The target is the lipoprotein-releasing system ATP-binding protein LolD.

Target sequence: MASPTTAAKTQPDAPAAPPAPILETRKLVKRYPNGDVLAVDNVSLSIEPGEYVSIMGPSGSGKSTLMNLLGGLDTPTSGEVLFQGKPYGAFGSLDALRAKHLGYVFQSFHLLPTLTALENVQVPMFESSRTAPERQAAAVELLKLVHMEHRAGHSPLRLSVGERQRVAIARSLANNPEVLLADEPTGNLDSKNGAEVLDLFDKIHREHGVTLVVITHGGEVAERAERLLTYRDGRVVADQRR

Starting minibinder: MFPKETYLKFAEQFEGVAEELDEGNEEVAEEFAEEMAIIQFSVRGPKSAEDYRALAKLYREKAEEAE

The two are predicted to dock like this:
Amino acid sequence: MASPTTAAKTQPDAPAAPPAPILETRKLVKRYPNGDVLAVDNVSLSIEPGEYVSIMGPSGSGKSTLMNLLGGLDTPTSGEVLFQGKPYGAFGSLDALRAKHLGYVFQSFHLLPTLTALENVQVPMFESSRTAPERQAAAVELLKLVHMEHRAGHSPLRLSVGERQRVAIARSLANNPEVLLADEPTGNLDSKNGAEVLDLFDKIHREHGVTLVVITHGGEVAERAERLLTYRDGRVVADQRR
Amino acid sequence: MFPKETYLKFAEQFEGVAEELDEGNEEVAEEFAEEMAIIQFSVRGPKSAEDYRALAKLYREKAEEAE
Repeated sequence: MASPTTAAKTQPDAPAAPPAPILETRKLVKRYPNGDVLAVDNVSLSIEPGEYVSIMGPSGSGKSTLMNLLGGLDTPTSGEVLFQGKPYGAFGSLDALRAKHLGYVFQSFHLLPTLTALENVQVPMFESSRTAPERQAAAVELLKLVHMEHRAGHSPLRLSVGERQRVAIARSLANNPEVLLADEPTGNLDSKNGAEVLDLFDKIHREHGVTLVVITHGGEVAERAERLLTYRDGRVVADQRR
Repeated sequence: MFPKETYLKFAEQFEGVAEELDEGNEEVAEEFAEEMAIIQFSVRGPKSAEDYRALAKLYREKAEEAE
């Protein structure tokens, strides 16, 4: 059998090298002193741009510690985390990394009670290059995305738990992050509000191509995520794709 | 635009953290920085009392612009 001698002669571009993972860990370790607890035990993983990943494990498995390390909210005992191939240590300060490239959704919303919903969404924008009118216009559009524009002037004290989470989701998108990290995002919500939050994540992932990493103990996220990491006793024990 | 009093509240918190750092109370400053990171407030991580005082001055200037 002879190979064609002219195959691909008109190829418009050379194939690009595969892109670097958007998040990666290398031999990542987190040990808490005095407890002898190894919350992250030599974890090496990579997440590609645009993936929807669920990290699932029981309470106490160390999965929230892993997310805090991935999110630059904590520092490892040893090993490293990388964003787009660059070690976190090479950024000088993780504050700029977090503000520019990452978004967070937590089970405990973390909304500022003295600010309105509209103002809460703008908090990550304080140091952005946007003008005050641009920040407000962006925050209005984000509240529309999460169906909260009619409550823009309300403080969190006047919002239901489901409404608070929708405002927190809008805030997480304030600076157009490449990665959205969510820790038990439906854990304080009833089944209806939980499904609506997951529908928002599906929409955000699909329409903006954002990399989405969700930590949960429940199976509902596993059914939506493209990739499921099972986490136990500080280790990734399974890595499954749908 | 945030209300003037919101900018002033942040400025006062930054000044308070600078004072704690002057007194050697680094744990208070670490707790403050963790909460700010959680709400994604920060472009640059202040590390010294001087950093916090500079940030407070900036926010007092923003408060004057806010009305």

All structures and binding effects described here are computed predictions rather than measurements.

## Variant 1

With F2Y+V43I+L58I, predicted affinity falls below that of the starting binder, which remains the working design. The binder gains a hydroxyl and a methylene group in its loops and different branching in helix 3, but neither sequence docks convincingly.

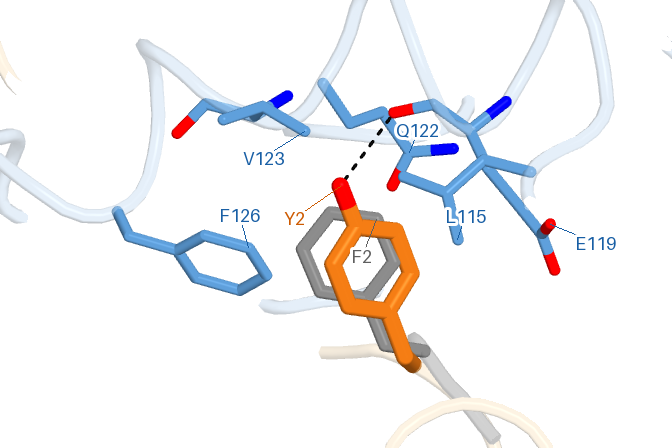
F2Y near target Gln122, Val123 and Phe126, with the old side chain gray, the new one orange and target residues blue. Throughout, dashed lines are the polar contacts of just the one model drawn; only those that persist from model to model count as bonds in the text.

## Variant 2

M1L+T6F+Q40W in the binder is expected to lower affinity and is dropped. Aromatic rings replace polar groups in helix 1 and the loop after helix 2, without establishing a defined interface.

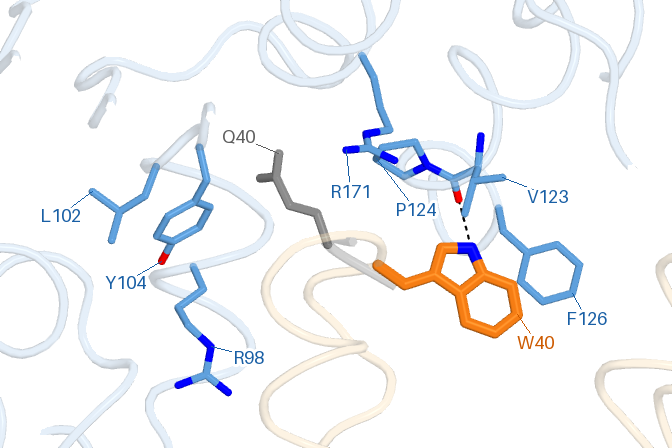
Q40W near target Arg98, Tyr104 and Pro124.

## Variant 3

As for A37S+I38E+Q40D+V43W, the binder is predicted to bind worse, and the working design stands. The end of helix 2 becomes more acidic and the following loop bulkier, but no reliable contacts explain the decline.

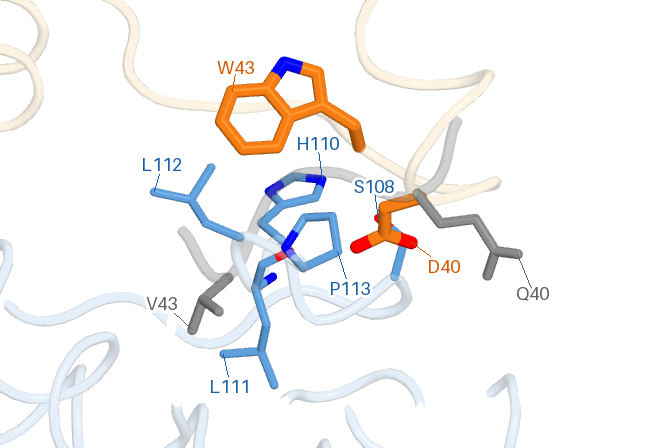
Q40D+V43W near target His110 and Leu112, with the old binder overlaid on the new pose.

## Variant 4

The F2Y+G16K+I39P+F41D variant shows reduced predicted binding and is discarded. Proline may distort helix 2, and aspartate replaces an oily ring, although the binder's placement remains uncertain.

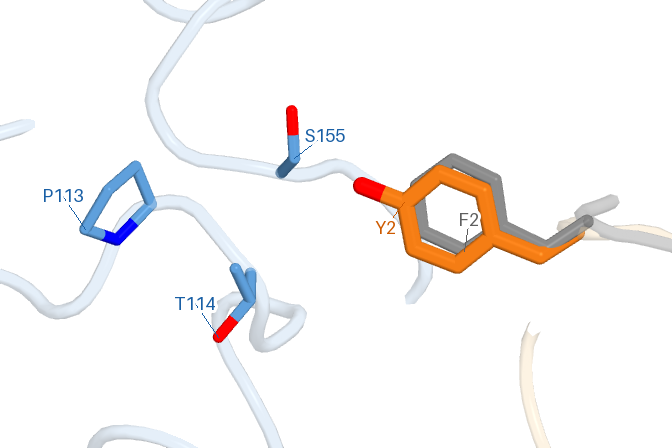
F2Y near target Pro113 and Thr114, with the old binder overlaid on the new pose.

## Variant 5

With F2K+P3S+F41E+R44E, computed affinity diminishes, leaving the working design unchanged. The binder's loops trade phenylalanines for charges, lose a proline and undergo a charge reversal, with no clear binding mode emerging.

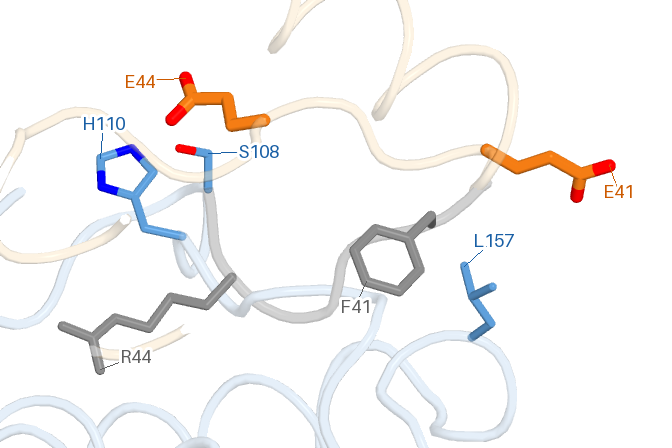
F41E+R44E near target Ser108 and His110, with the old binder overlaid on the new pose.

## Variant 6

F10L+R44Y+K47Y is expected to lower affinity and is not kept. Helix 1 loses a ring while basic loop residues become aromatic, but the docking is too uncertain to interpret.

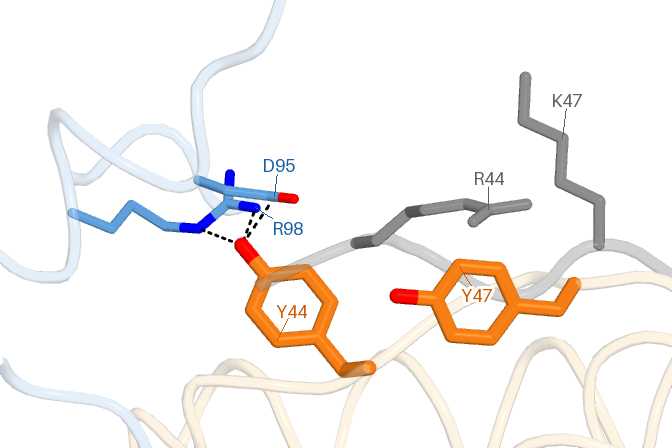
R44Y+K47Y near target Asp95 and Arg98, with the old binder overlaid on the new pose.

## Variant 7

Given F2L+P3S+Q40E, the binder ends up with weaker predicted binding, so the starting sequence stays. Shrinking its N-terminal ring to leucine, removing a proline and acidifying position 40 yields no dependable interface.

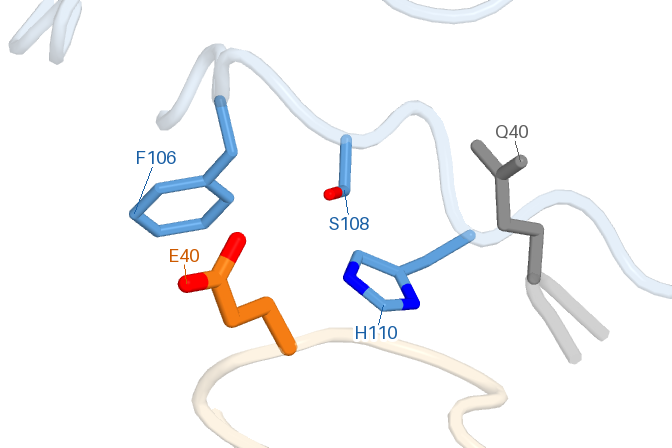
Q40E near target Phe106 and His110, with the old binder overlaid on the new pose.

## Variant 8

The F2W+Q13M+Y59F variant shows improved predicted binding and becomes the working design. A well-defined complex now appears. Binder Trp2 rests against target Gln122, Val123 and Phe126, Met13 in helix 1 meets target Leu112, and Phe59 in helix 3 also reaches target Phe126. Added nonpolar surface plausibly suits this largely hydrophobic patch, though no single mutation can be credited.

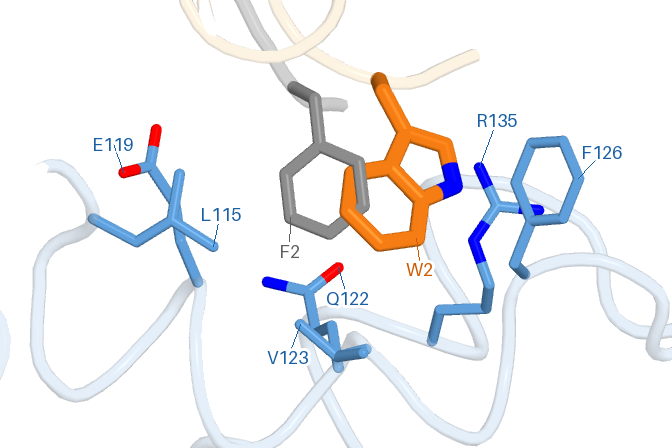
F2W near target Gln122, Val123 and Phe126.

## Variant 9

With A37K+Q40H+P46V+S48T, predicted affinity improves greatly, and all four mutations are carried forward. Where binder Ala37 only grazes the surface, the longer Lys37 lies against target Leu73 and Arg98. Binder His40 preserves glutamine's hydrogen bond to the target Leu102 backbone and its contact with Tyr104 and Pro124. It gives up a bond to the target Arg98 backbone but packs against Arg98 and Ala99.

Binder Val46 and Thr48 make no lasting contact. Elsewhere, Trp2 leaves target Val123 for Met125, Arg135 and a hydrogen bond to the Phe126 backbone, while binder Thr6 and Ile39 disengage from target Glu119 and His110, respectively. Closer packing at both sites may underlie the gain.

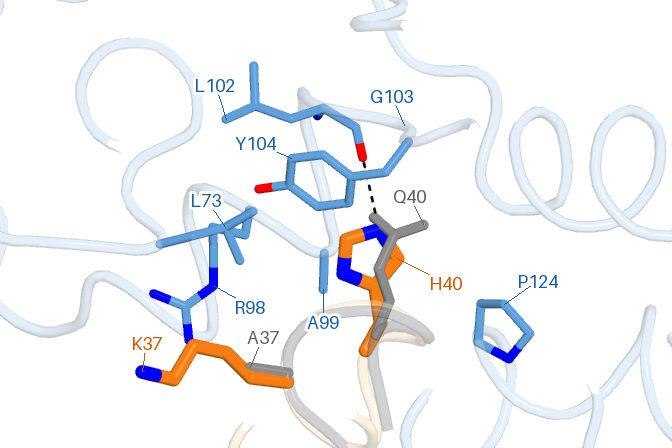
A37K+Q40H near target Leu73, Arg98, Leu102 and Tyr104.

## Variant 10

W2V+M36A+I38F is expected to lower affinity sharply and is rejected. The complex loses its definition. Valine probably cannot span the surface that binder Trp2 covers, and Phe38 may crowd isoleucine's site among target Leu73, Tyr104, Phe106 and His110.

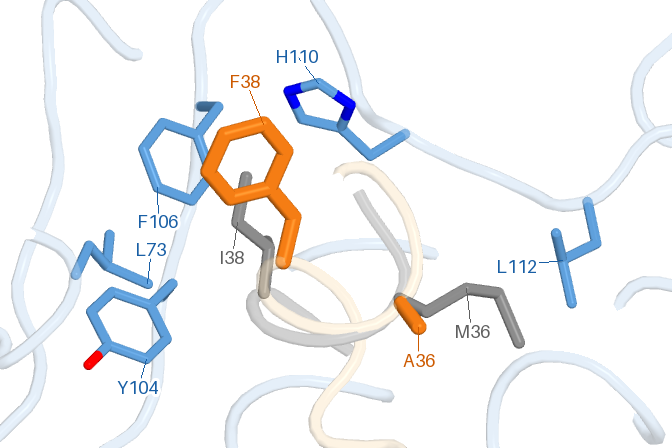
M36A+I38F near target Leu73, Phe106 and Leu112.

## Variant 11

As for E34L+I38F+F41G, the binder is predicted to bind far worse, and the mutations are dropped. No reliable placement survives. Binder Glu34 only brushes target Leu73, so likelier causes are the bulk of Phe38 and the removal of the Phe41 ring from target Val123 and Phe126.

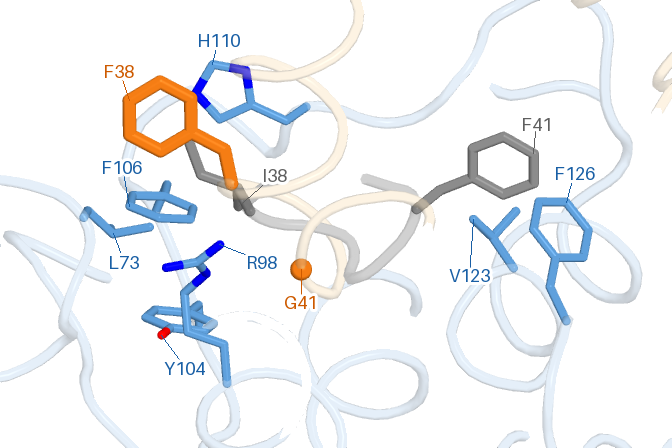
I38F+F41G near target Phe106, Val123 and Phe126.

## Variant 12

The E35Q+I38V+R44D variant shows improved predicted binding and becomes the working design. Binder Gln35 stays against target His110 without glutamate's hydrogen bond. The smaller Val38 keeps target Leu73, Phe106 and His110 but releases Tyr104. At binder position 44, a salt bridge to target Asp95 gives way to neighbouring negative charges. These apparent losses do not explain the improvement.

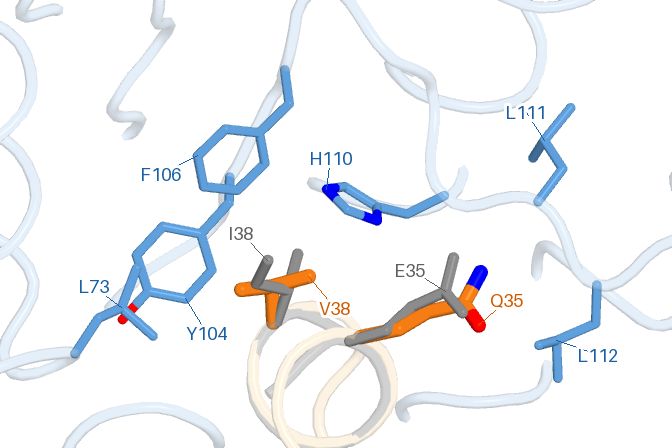
E35Q+I38V near target Leu73, Phe106 and His110.

## Variant 13

With W2D+M13T+M36V, computed affinity drops steeply, and the working design stands. Docking becomes uncertain, perhaps because aspartate cannot replace the indole against target Met125 and Phe126, and shorter side chains replace the methionines that reach target Leu112.

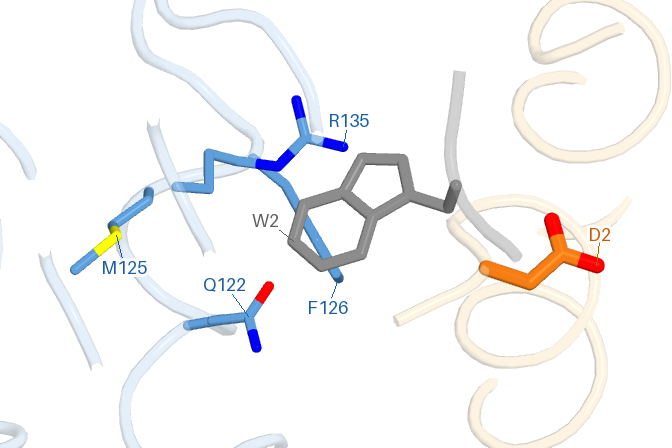
W2D near target Met125, Phe126 and Arg135.

## Variant 14

M1L+F10W+Q35N+K37Y is expected to weaken binding greatly and is set aside. The binder has no settled position. Tryptophan may overfill the site of binder Phe10 among target Leu112, Leu115, Val123 and Phe126, while tyrosine may fail to reproduce the hydrogen bond that Lys37 now makes to the target Leu73 backbone.

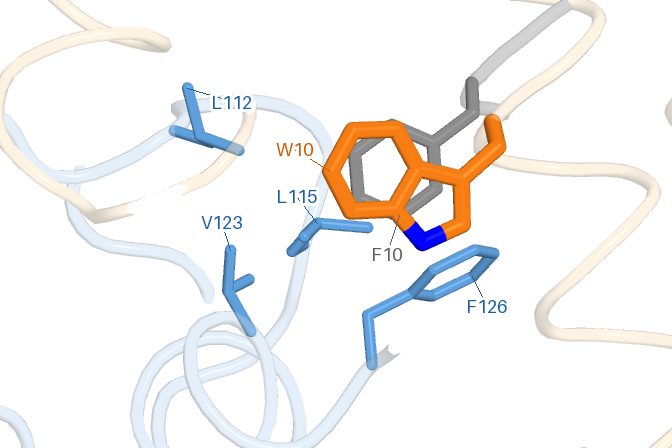
F10W near target Leu112, Leu115, Val123 and Phe126.

## Variant 15

Given M1W+K37N+V38A+H40M, the binder ends up with far weaker predicted binding, and nothing is retained. Its first residue keeps a backbone hydrogen bond to target Arg135. However, Asn37 only skims target Leu73 and Arg98, Ala38 holds only target Phe106, and Met40 sustains none of histidine's contacts. Binder Phe10 also loses target Val123. Loosening around the end of helix 2 is the likely cause.

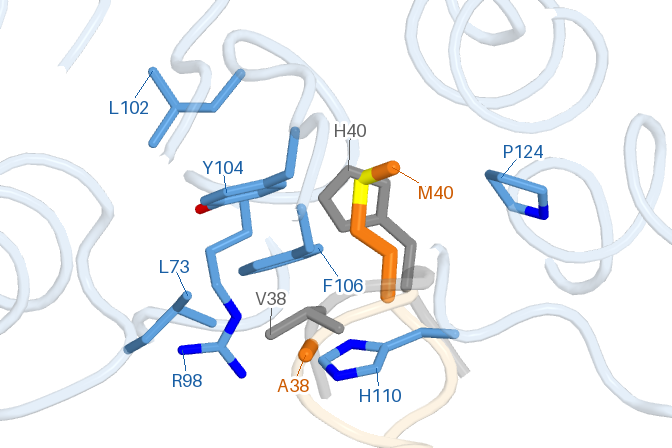
V38A+H40M near target Leu73, Arg98, Tyr104 and Phe106.

## Variant 16

The F10W+I39D+F41Y variant shows greatly reduced predicted binding and is discarded. The interface is no longer well defined. Binder Ile39 normally lies against target Leu112, Val123 and Arg171, where burying a carboxylate is probably costly despite the arginine. Both enlarged rings may also fit poorly.

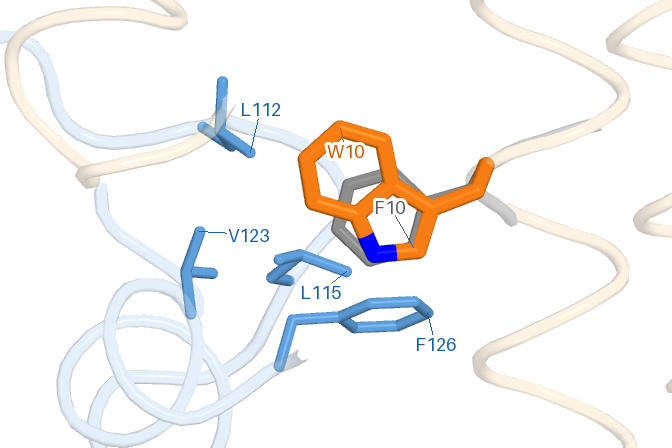
F10W near target Leu115 and Phe126, with the variant overlaid on the earlier design's pose.

## Variant 17

With K9R+F10I+Q35S+M36F, predicted affinity is much diminished, so the working design stays. Binder Arg9 keeps the salt bridge to target Glu119 but loses the bond to the Thr114 backbone. Ile10 leaves the hydrophobic patch, and Phe36 loses methionine's contact with target Leu112. A hydrogen bond from Ser35 to target His110 and extra packing by binder Glu34 and Val38 apparently cannot compensate.

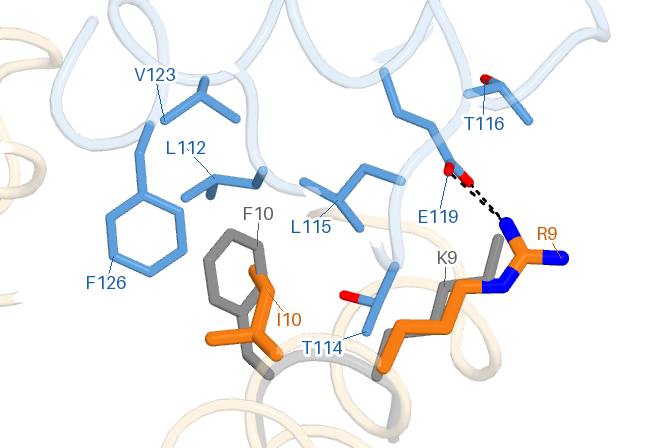
K9R+F10I near target Thr114, Leu115 and Glu119.

## Variant 18

T6S+F10V+Q35H+F41L is expected to lower affinity sharply and is rejected. Binder Ser6, His35 and Ser42 gain hydrogen bonds to target Glu119, His110 and Arg98, respectively, and Leu41 retains phenylalanine's partners. Yet Val10 disengages, and Trp2 regains target Val123 while losing Met125, Arg135 and the Phe126 backbone bond. Again, polar gains seem unable to offset lost aromatic packing.

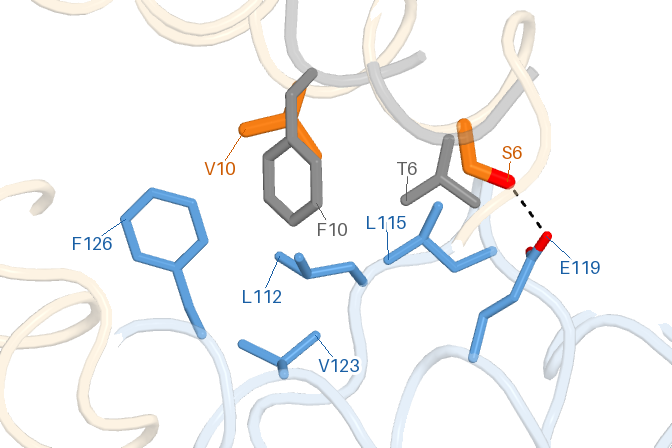
T6S+F10V near target Leu115, Glu119 and Phe126.

## The resulting design

Variant 12 is the best design overall, with far stronger predicted binding than the start and a confidently modelled interface. It combines F2W+Q13M+Y59F, A37K+Q40H+P46V+S48T and E35Q+I38V+R44D.

Final sequence: MWPKETYLKFAEMFEGVAEELDEGNEEVAEEFAEQMKVIHFSVDGVKTAEDYRALAKLFREKAEEAE

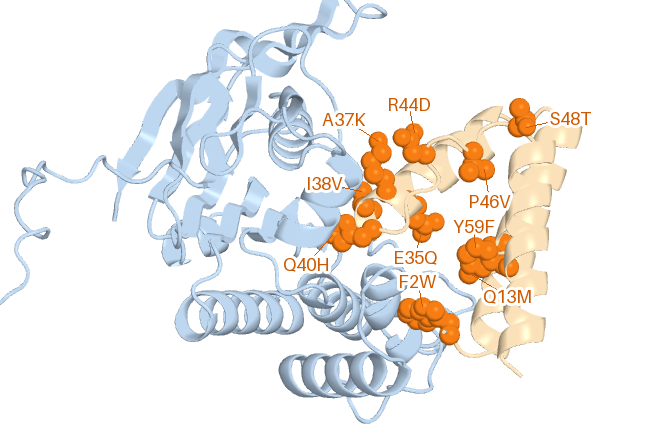
The final complex, with the target pale blue, the binder pale orange and side chains that differ from the start as orange spheres.

Because mutations always come in groups, preferences at individual positions are inferences. The predictions favor covering target Leu112, Leu115, Val123 and Phe126 with fitted hydrophobic side chains: aromatic Trp2, Tyr7, Phe10, Phe41 and Phe59 on the binder, supported by aliphatic Met13, Met36 and Ile39. Beside this patch, they favor a long Lys37 against target Leu73 and Arg98, a compact Val38 against target Phe106, and a His40 that both packs and bonds to the target backbone. Binder Lys9 supplies a positive partner for target Glu119.

The predictions disfavor variants that shrink binder Trp2, enlarge or shrink Phe10, put phenylalanine or alanine at position 38, or place acids at positions 38 to 41. Above all, they favor preserving close nonpolar packing over adding hydrogen bonds at its expense.